Swapping residues in a nanobody against an Fe2OG dioxygenase domain

The target is an Fe2OG dioxygenase domain-containing protein from a Legionellales bacterium.

Target sequence: MIIITKKSSEITQHISNEEPVIIVKNFIEEDICNHVRKSSHLFTKKNTPKIGNRNKETFWRIDVLPSKVETERIFRTLCIFPNDKLSIVKTTNPIFNKMAEFQDKYLEFGRHINSNIKRRPQILHYPIGGGFFDWHSHKRFPNNYGLILNLSKKDRDFQQGQTEVILENKKVIKLDDYTDIGDLILFRYDLAHRVAPCDPKEDLVFSDKGRWTAVLPLLS

Starting nanobody sequence: EVQLVESGGGLVQPGGSLRLSCAASGFTFSKYIMSWVRQAPGKGLEWVSYIIQQLNLTNYADSVKGRFTISRDNSKNTLYLQMNSLRAEDTASYYCARIGPGGPKGIVWGQGTLVTVSS

Structures and outcomes alike are computed, not measured: every effect reported here comes from how a structure prediction model scores the interface.

The starting design serves as the first template, meaning the best design so far, against which each variant is compared. The first variant carries G106→R, in the binder's CDR3 loop. G106 has no steady contact with the target. The predicted effect is neutral, so the template stays as it is. The new arginine does find partners, lying against the target's F132 and D134 and forming a salt bridge with D134, while the binder's W109 loses its contact with the target's K68. The gain in charge pairing may simply be offset by that loss.

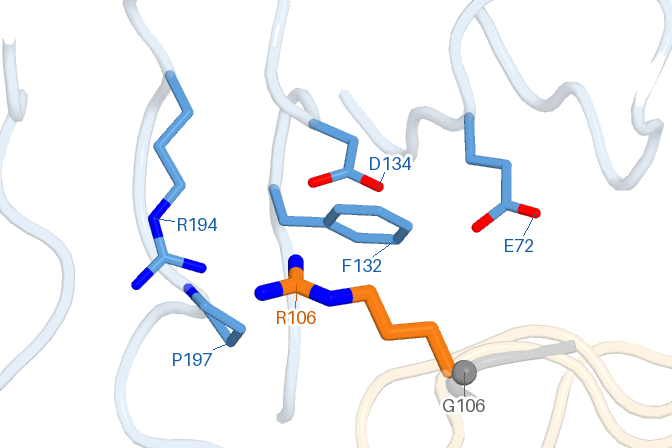
Close-up of G106→R, with the old side chain in gray, the new one in orange and the target's E72, F132, D134, R194 and P197 in blue. In every panel, a dashed line is a polar contact in that particular model; the text goes by what most predictions agree on, which may be fewer bonds.

The next swap is L55→F, in CDR2. In the template, L55 rests against the target's F206. Predicted binding is weaker with phenylalanine, and the template is kept. F55 still meets F206 and adds W60, but the whole pose shifts: the binder's I33 trades the target's V64 and I74 for F206, and L45 lets go of K68. The bulkier ring probably fits only by displacing its neighbors.

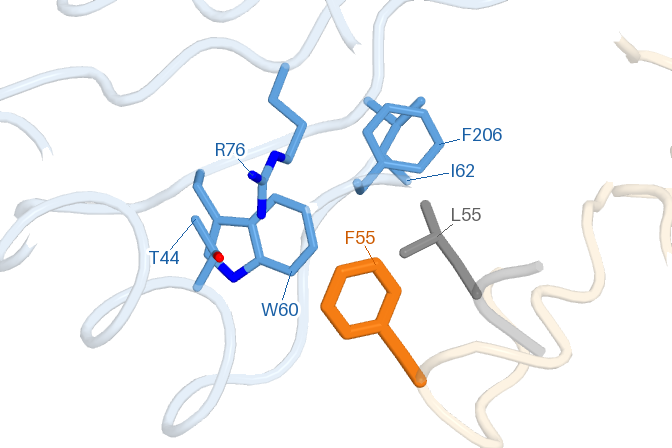
Close-up of L55→F with the target's T44, W60, I62, R76 and F206.

The same position is tried with a polar residue, L55→N, which again puts the F206 contact at stake. This variant is predicted to impair binding, so leucine remains in the template. N55 makes no steady contact with the target. Nearby, the binder's Q53 gains a hydrogen bond to the backbone of L204, but Q54 loses its packing on that residue and W109 loses K68. A likely reason is that a polar amide is a poor replacement for a greasy side chain facing an aromatic ring.

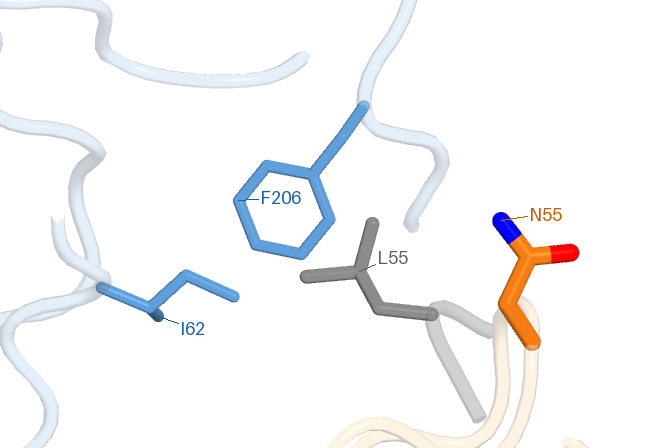
Close-up of L55→N with the target's I62 and F206.

In CDR3, the variant G100→I gives a side chain to a glycine that only grazes the target's I74 and F132. Predicted affinity decreases, and G100 stays. The isoleucine gains little for its size: it has a slight contact with F132 and none with I74, and W109 again loses K68. Perhaps the added bulk is hard to accommodate here, though the contacts alone do not settle the matter.

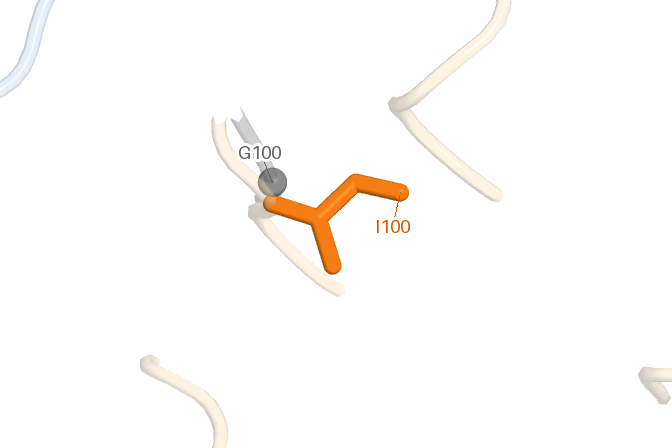
Close-up of G100→I, where no target residue is close enough to be drawn.

Back in CDR2, the swap is L57→N. L57 sits against the target's P49 and I62, both nonpolar. The predicted effect is negative, and the template is unchanged. N57 keeps only a light touch on P49 and loses I62. The pose moves as well, costing I33 its contact with V64 and W109 its contact with K68. Asparagine is polar and likely suits this nonpolar patch less well than leucine.

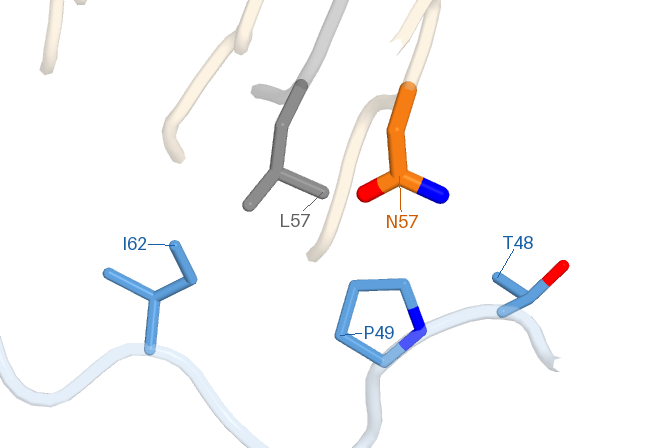
Close-up of L57→N with the target's T48, P49 and I62.

The next variant has Q54→K, also in CDR2. Q54 lies against the target's L204 and F206. Here predicted binding is much weaker, and glutamine is retained. The model does not settle on a reliable placement for this variant, so there are no new contacts to interpret. One plausible cause is that lysine brings a positive charge to a spot where the neighbors are nonpolar and offer it no partner.

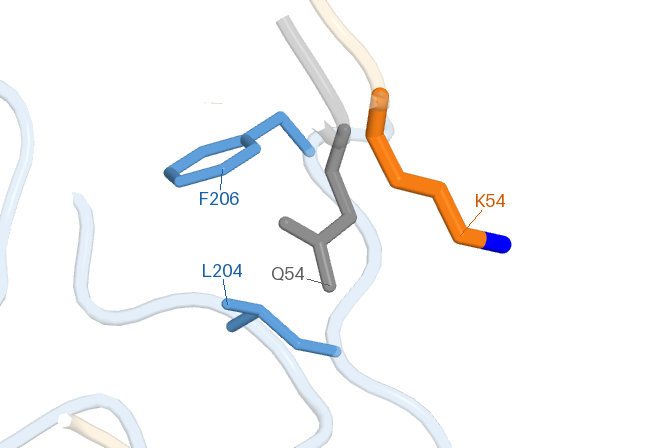
Close-up of Q54→K with the target's L204 and F206.

Position 106 returns with G106→L, a nonpolar side chain where the template's glycine makes no steady contact. Predicted affinity is essentially unchanged, and the template keeps its glycine. L106 packs against the target's F132 and P197. Since arginine and leucine both add contacts without a predicted benefit, this site may lie where extra contact counts for little.

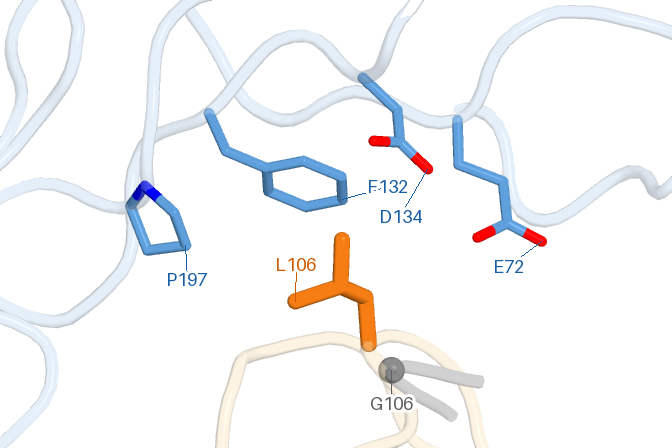
Close-up of G106→L with the target's E72, F132, D134 and P197.

A subtle change in CDR1 follows: I33→V, which shortens the side chain by one carbon. I33 packs against the target's V64, I74 and L204. The variant is predicted to impair binding, and isoleucine stays in the template. V33 still reaches the same three residues, but only lightly. The smaller side chain probably fills this nonpolar pocket less completely.

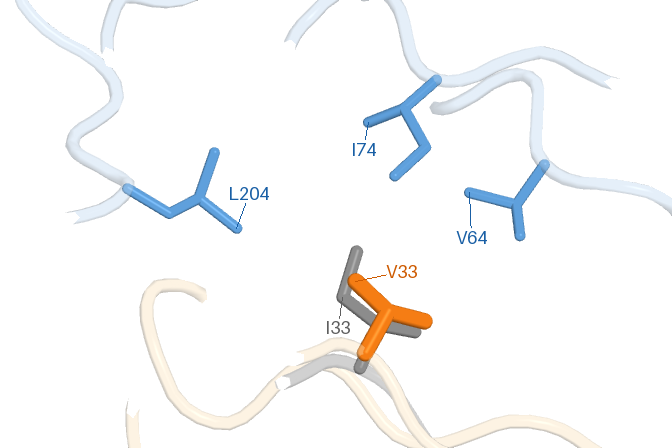
Close-up of I33→V with the target's V64, I74 and L204.

At position 55 the side chain is now cut back, with L55→A. The residue at stake is once more the target's F206, which the template's leucine covers. Predicted affinity decreases sharply, so leucine remains. The model finds no dependable pose for this variant, leaving its contacts unknown. Alanine is probably too small to replace the nonpolar surface that leucine supplies.

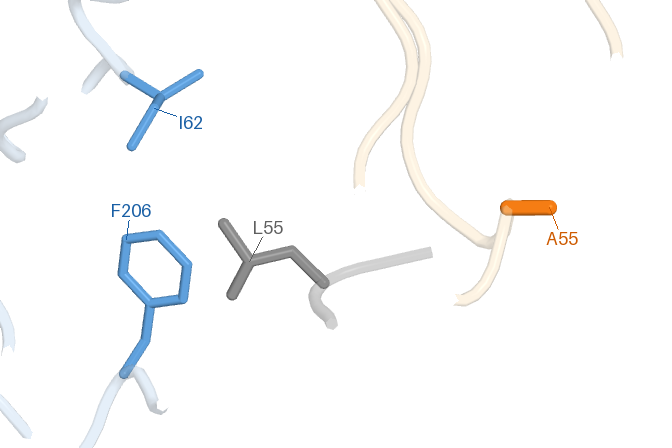
Close-up of L55→A, with the variant laid onto the earlier design's pose, and the target's I62 and F206.

The opposite extreme at that position is L55→W, again replacing the leucine that sits on F206. Predicted binding is weaker, and the template does not change. W55 touches more of the target than leucine did, reaching P49, W60, I62 and F206. Yet the pose shifts, and the binder's Y50, I52 and Q54 lose contacts with I62, F206 and L204 respectively. As with phenylalanine, the large aromatic side chain seems to win its own contacts at its neighbors' expense.

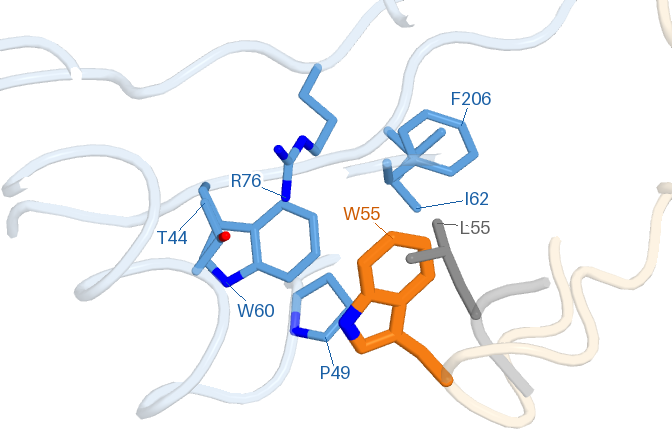
Close-up of L55→W with the target's T44, P49, W60, I62, R76 and F206.

The next swap, I107→T, lies near the end of CDR3. I107 packs against the target's E72, a charged residue. This time the predicted effect is positive, and the variant becomes the new template. T107 packs against P66 and S67, and its side chain hydrogen-bonds to the backbone of S67 and to E72, while its own backbone also bonds to E72. The binder's V37 gains contact with V69. A hydroxyl likely suits this polar surroundings better than a purely nonpolar side chain.

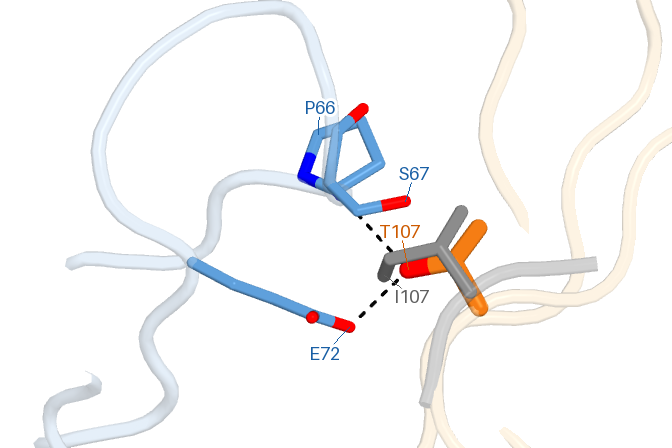
Close-up of I107→T with the target's P66, S67 and E72.

With T107 in place, G100→K tests a long, charged side chain at the CDR3 glycine, which in this template lightly touches the target's E72, I74 and F132. Predicted affinity decreases, and the glycine is kept. K100 reaches G129 and hydrogen-bonds to the backbone of E202. Those contacts evidently do not compensate in the model. As with isoleucine, the added size may be the problem, though this remains a guess.

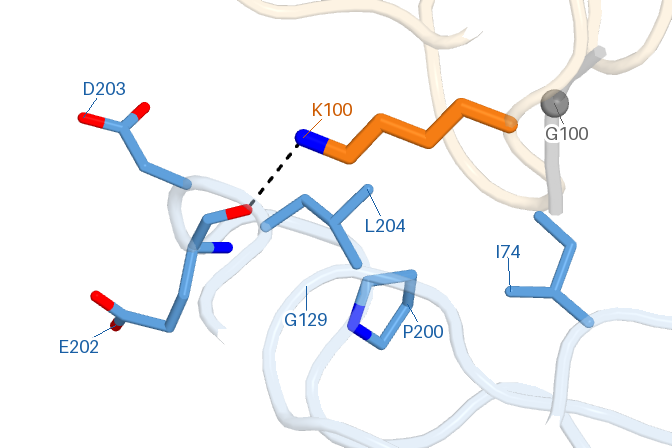
Close-up of G100→K with the target's I74, G129, P200, E202, D203 and L204.

The new threonine is then varied with T107→S, which keeps the hydroxyl but drops a methyl group. T107 packs on P66 and S67 and hydrogen-bonds to S67 and E72. Predicted binding holds level, so threonine stays. S107 retains packing on P66 and the side-chain hydrogen bonds to the backbone of S67 and to E72, and its backbone now bonds to both residues. The shared hydroxyl probably explains why the two are so alike.

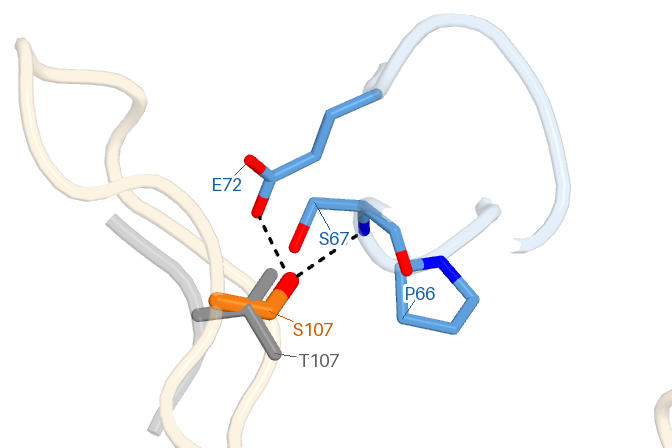
Close-up of T107→S with the target's P66, S67 and E72.

Elsewhere in CDR3 comes G103→S, at a glycine with no steady target contact. Predicted binding is stronger, and S103 joins T107 in the template. The serine's side chain hydrogen-bonds to the target's D134, and its backbone bonds to D134 and R194. Away from the swap, the binder's D62 forms a salt bridge with the target's R54. A small polar side chain plausibly suits these charged neighbors.

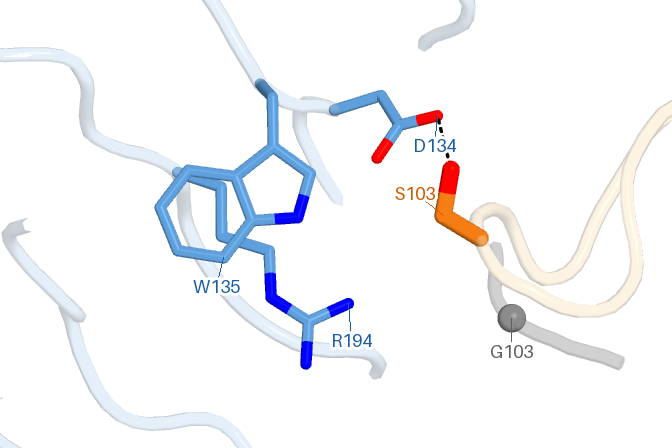
Close-up of G103→S with the target's D134, W135 and R194.

The last variant has Y50→N, in CDR2. Y50 packs on the target's I62 and V64 and hydrogen-bonds to the backbone of I62. Predicted affinity increases, and N50 is carried forward with T107 and S103. The new residue itself only grazes V64, and the D62 salt bridge with R54 disappears. However, the binder's W47 now packs on L65, and I52 on V64. The smaller side chain may let these neighbors sit closer, but the contacts do not fully explain the gain.

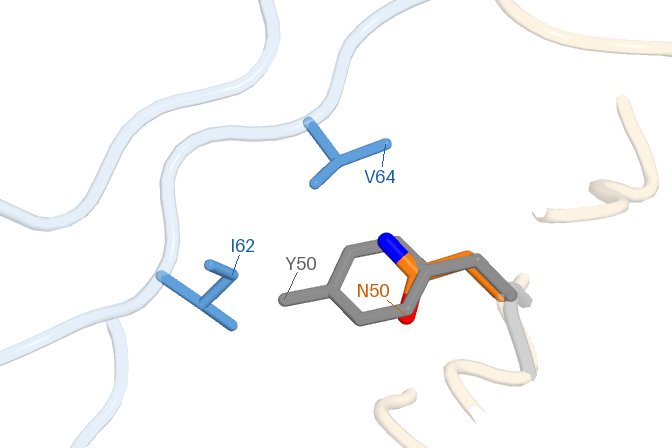
Close-up of Y50→N with the target's I62 and V64.

The best design overall is this last one, carrying Y50→N, G103→S and I107→T, and its predicted binding is far stronger than that of the starting nanobody.

Final nanobody sequence: EVQLVESGGGLVQPGGSLRLSCAASGFTFSKYIMSWVRQAPGKGLEWVSNIIQQLNLTNYADSVKGRFTISRDNSKNTLYLQMNSLRAEDTASYYCARIGPGSPKGTVWGQGTLVTVSS

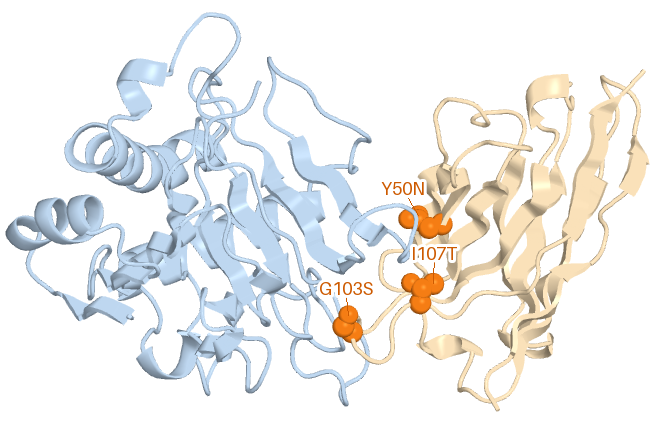
The whole final complex, with the target in pale blue, the binder in pale orange and the side chains that differ from the start shown as orange spheres.

Taken together, the predictions favor a binder that meets this target's nonpolar surface with side chains of the right size. At position 55, leucine facing F206 outranks smaller, polar and larger aromatic replacements alike. Isoleucine at 33, against V64, I74 and L204, is preferred to valine, and leucine at 57, against P49 and I62, to asparagine. At 54, beside L204 and F206, lysine is best avoided.

Around S67 and E72, position 107 calls for a small hydroxyl side chain, and threonine and serine serve equally well. Serine at 103 is favored near D134 and R194. Glycine is preferred at 100 over both larger residues tried, whereas 106 tolerates arginine or leucine without benefit. Asparagine at 50 is favored over tyrosine, but it was tried only once, with T107 and S103 already present, so that lesson is the least certain. The broader caution is that more contacts at one residue do not guarantee a better predicted interface, especially when its neighbors lose theirs.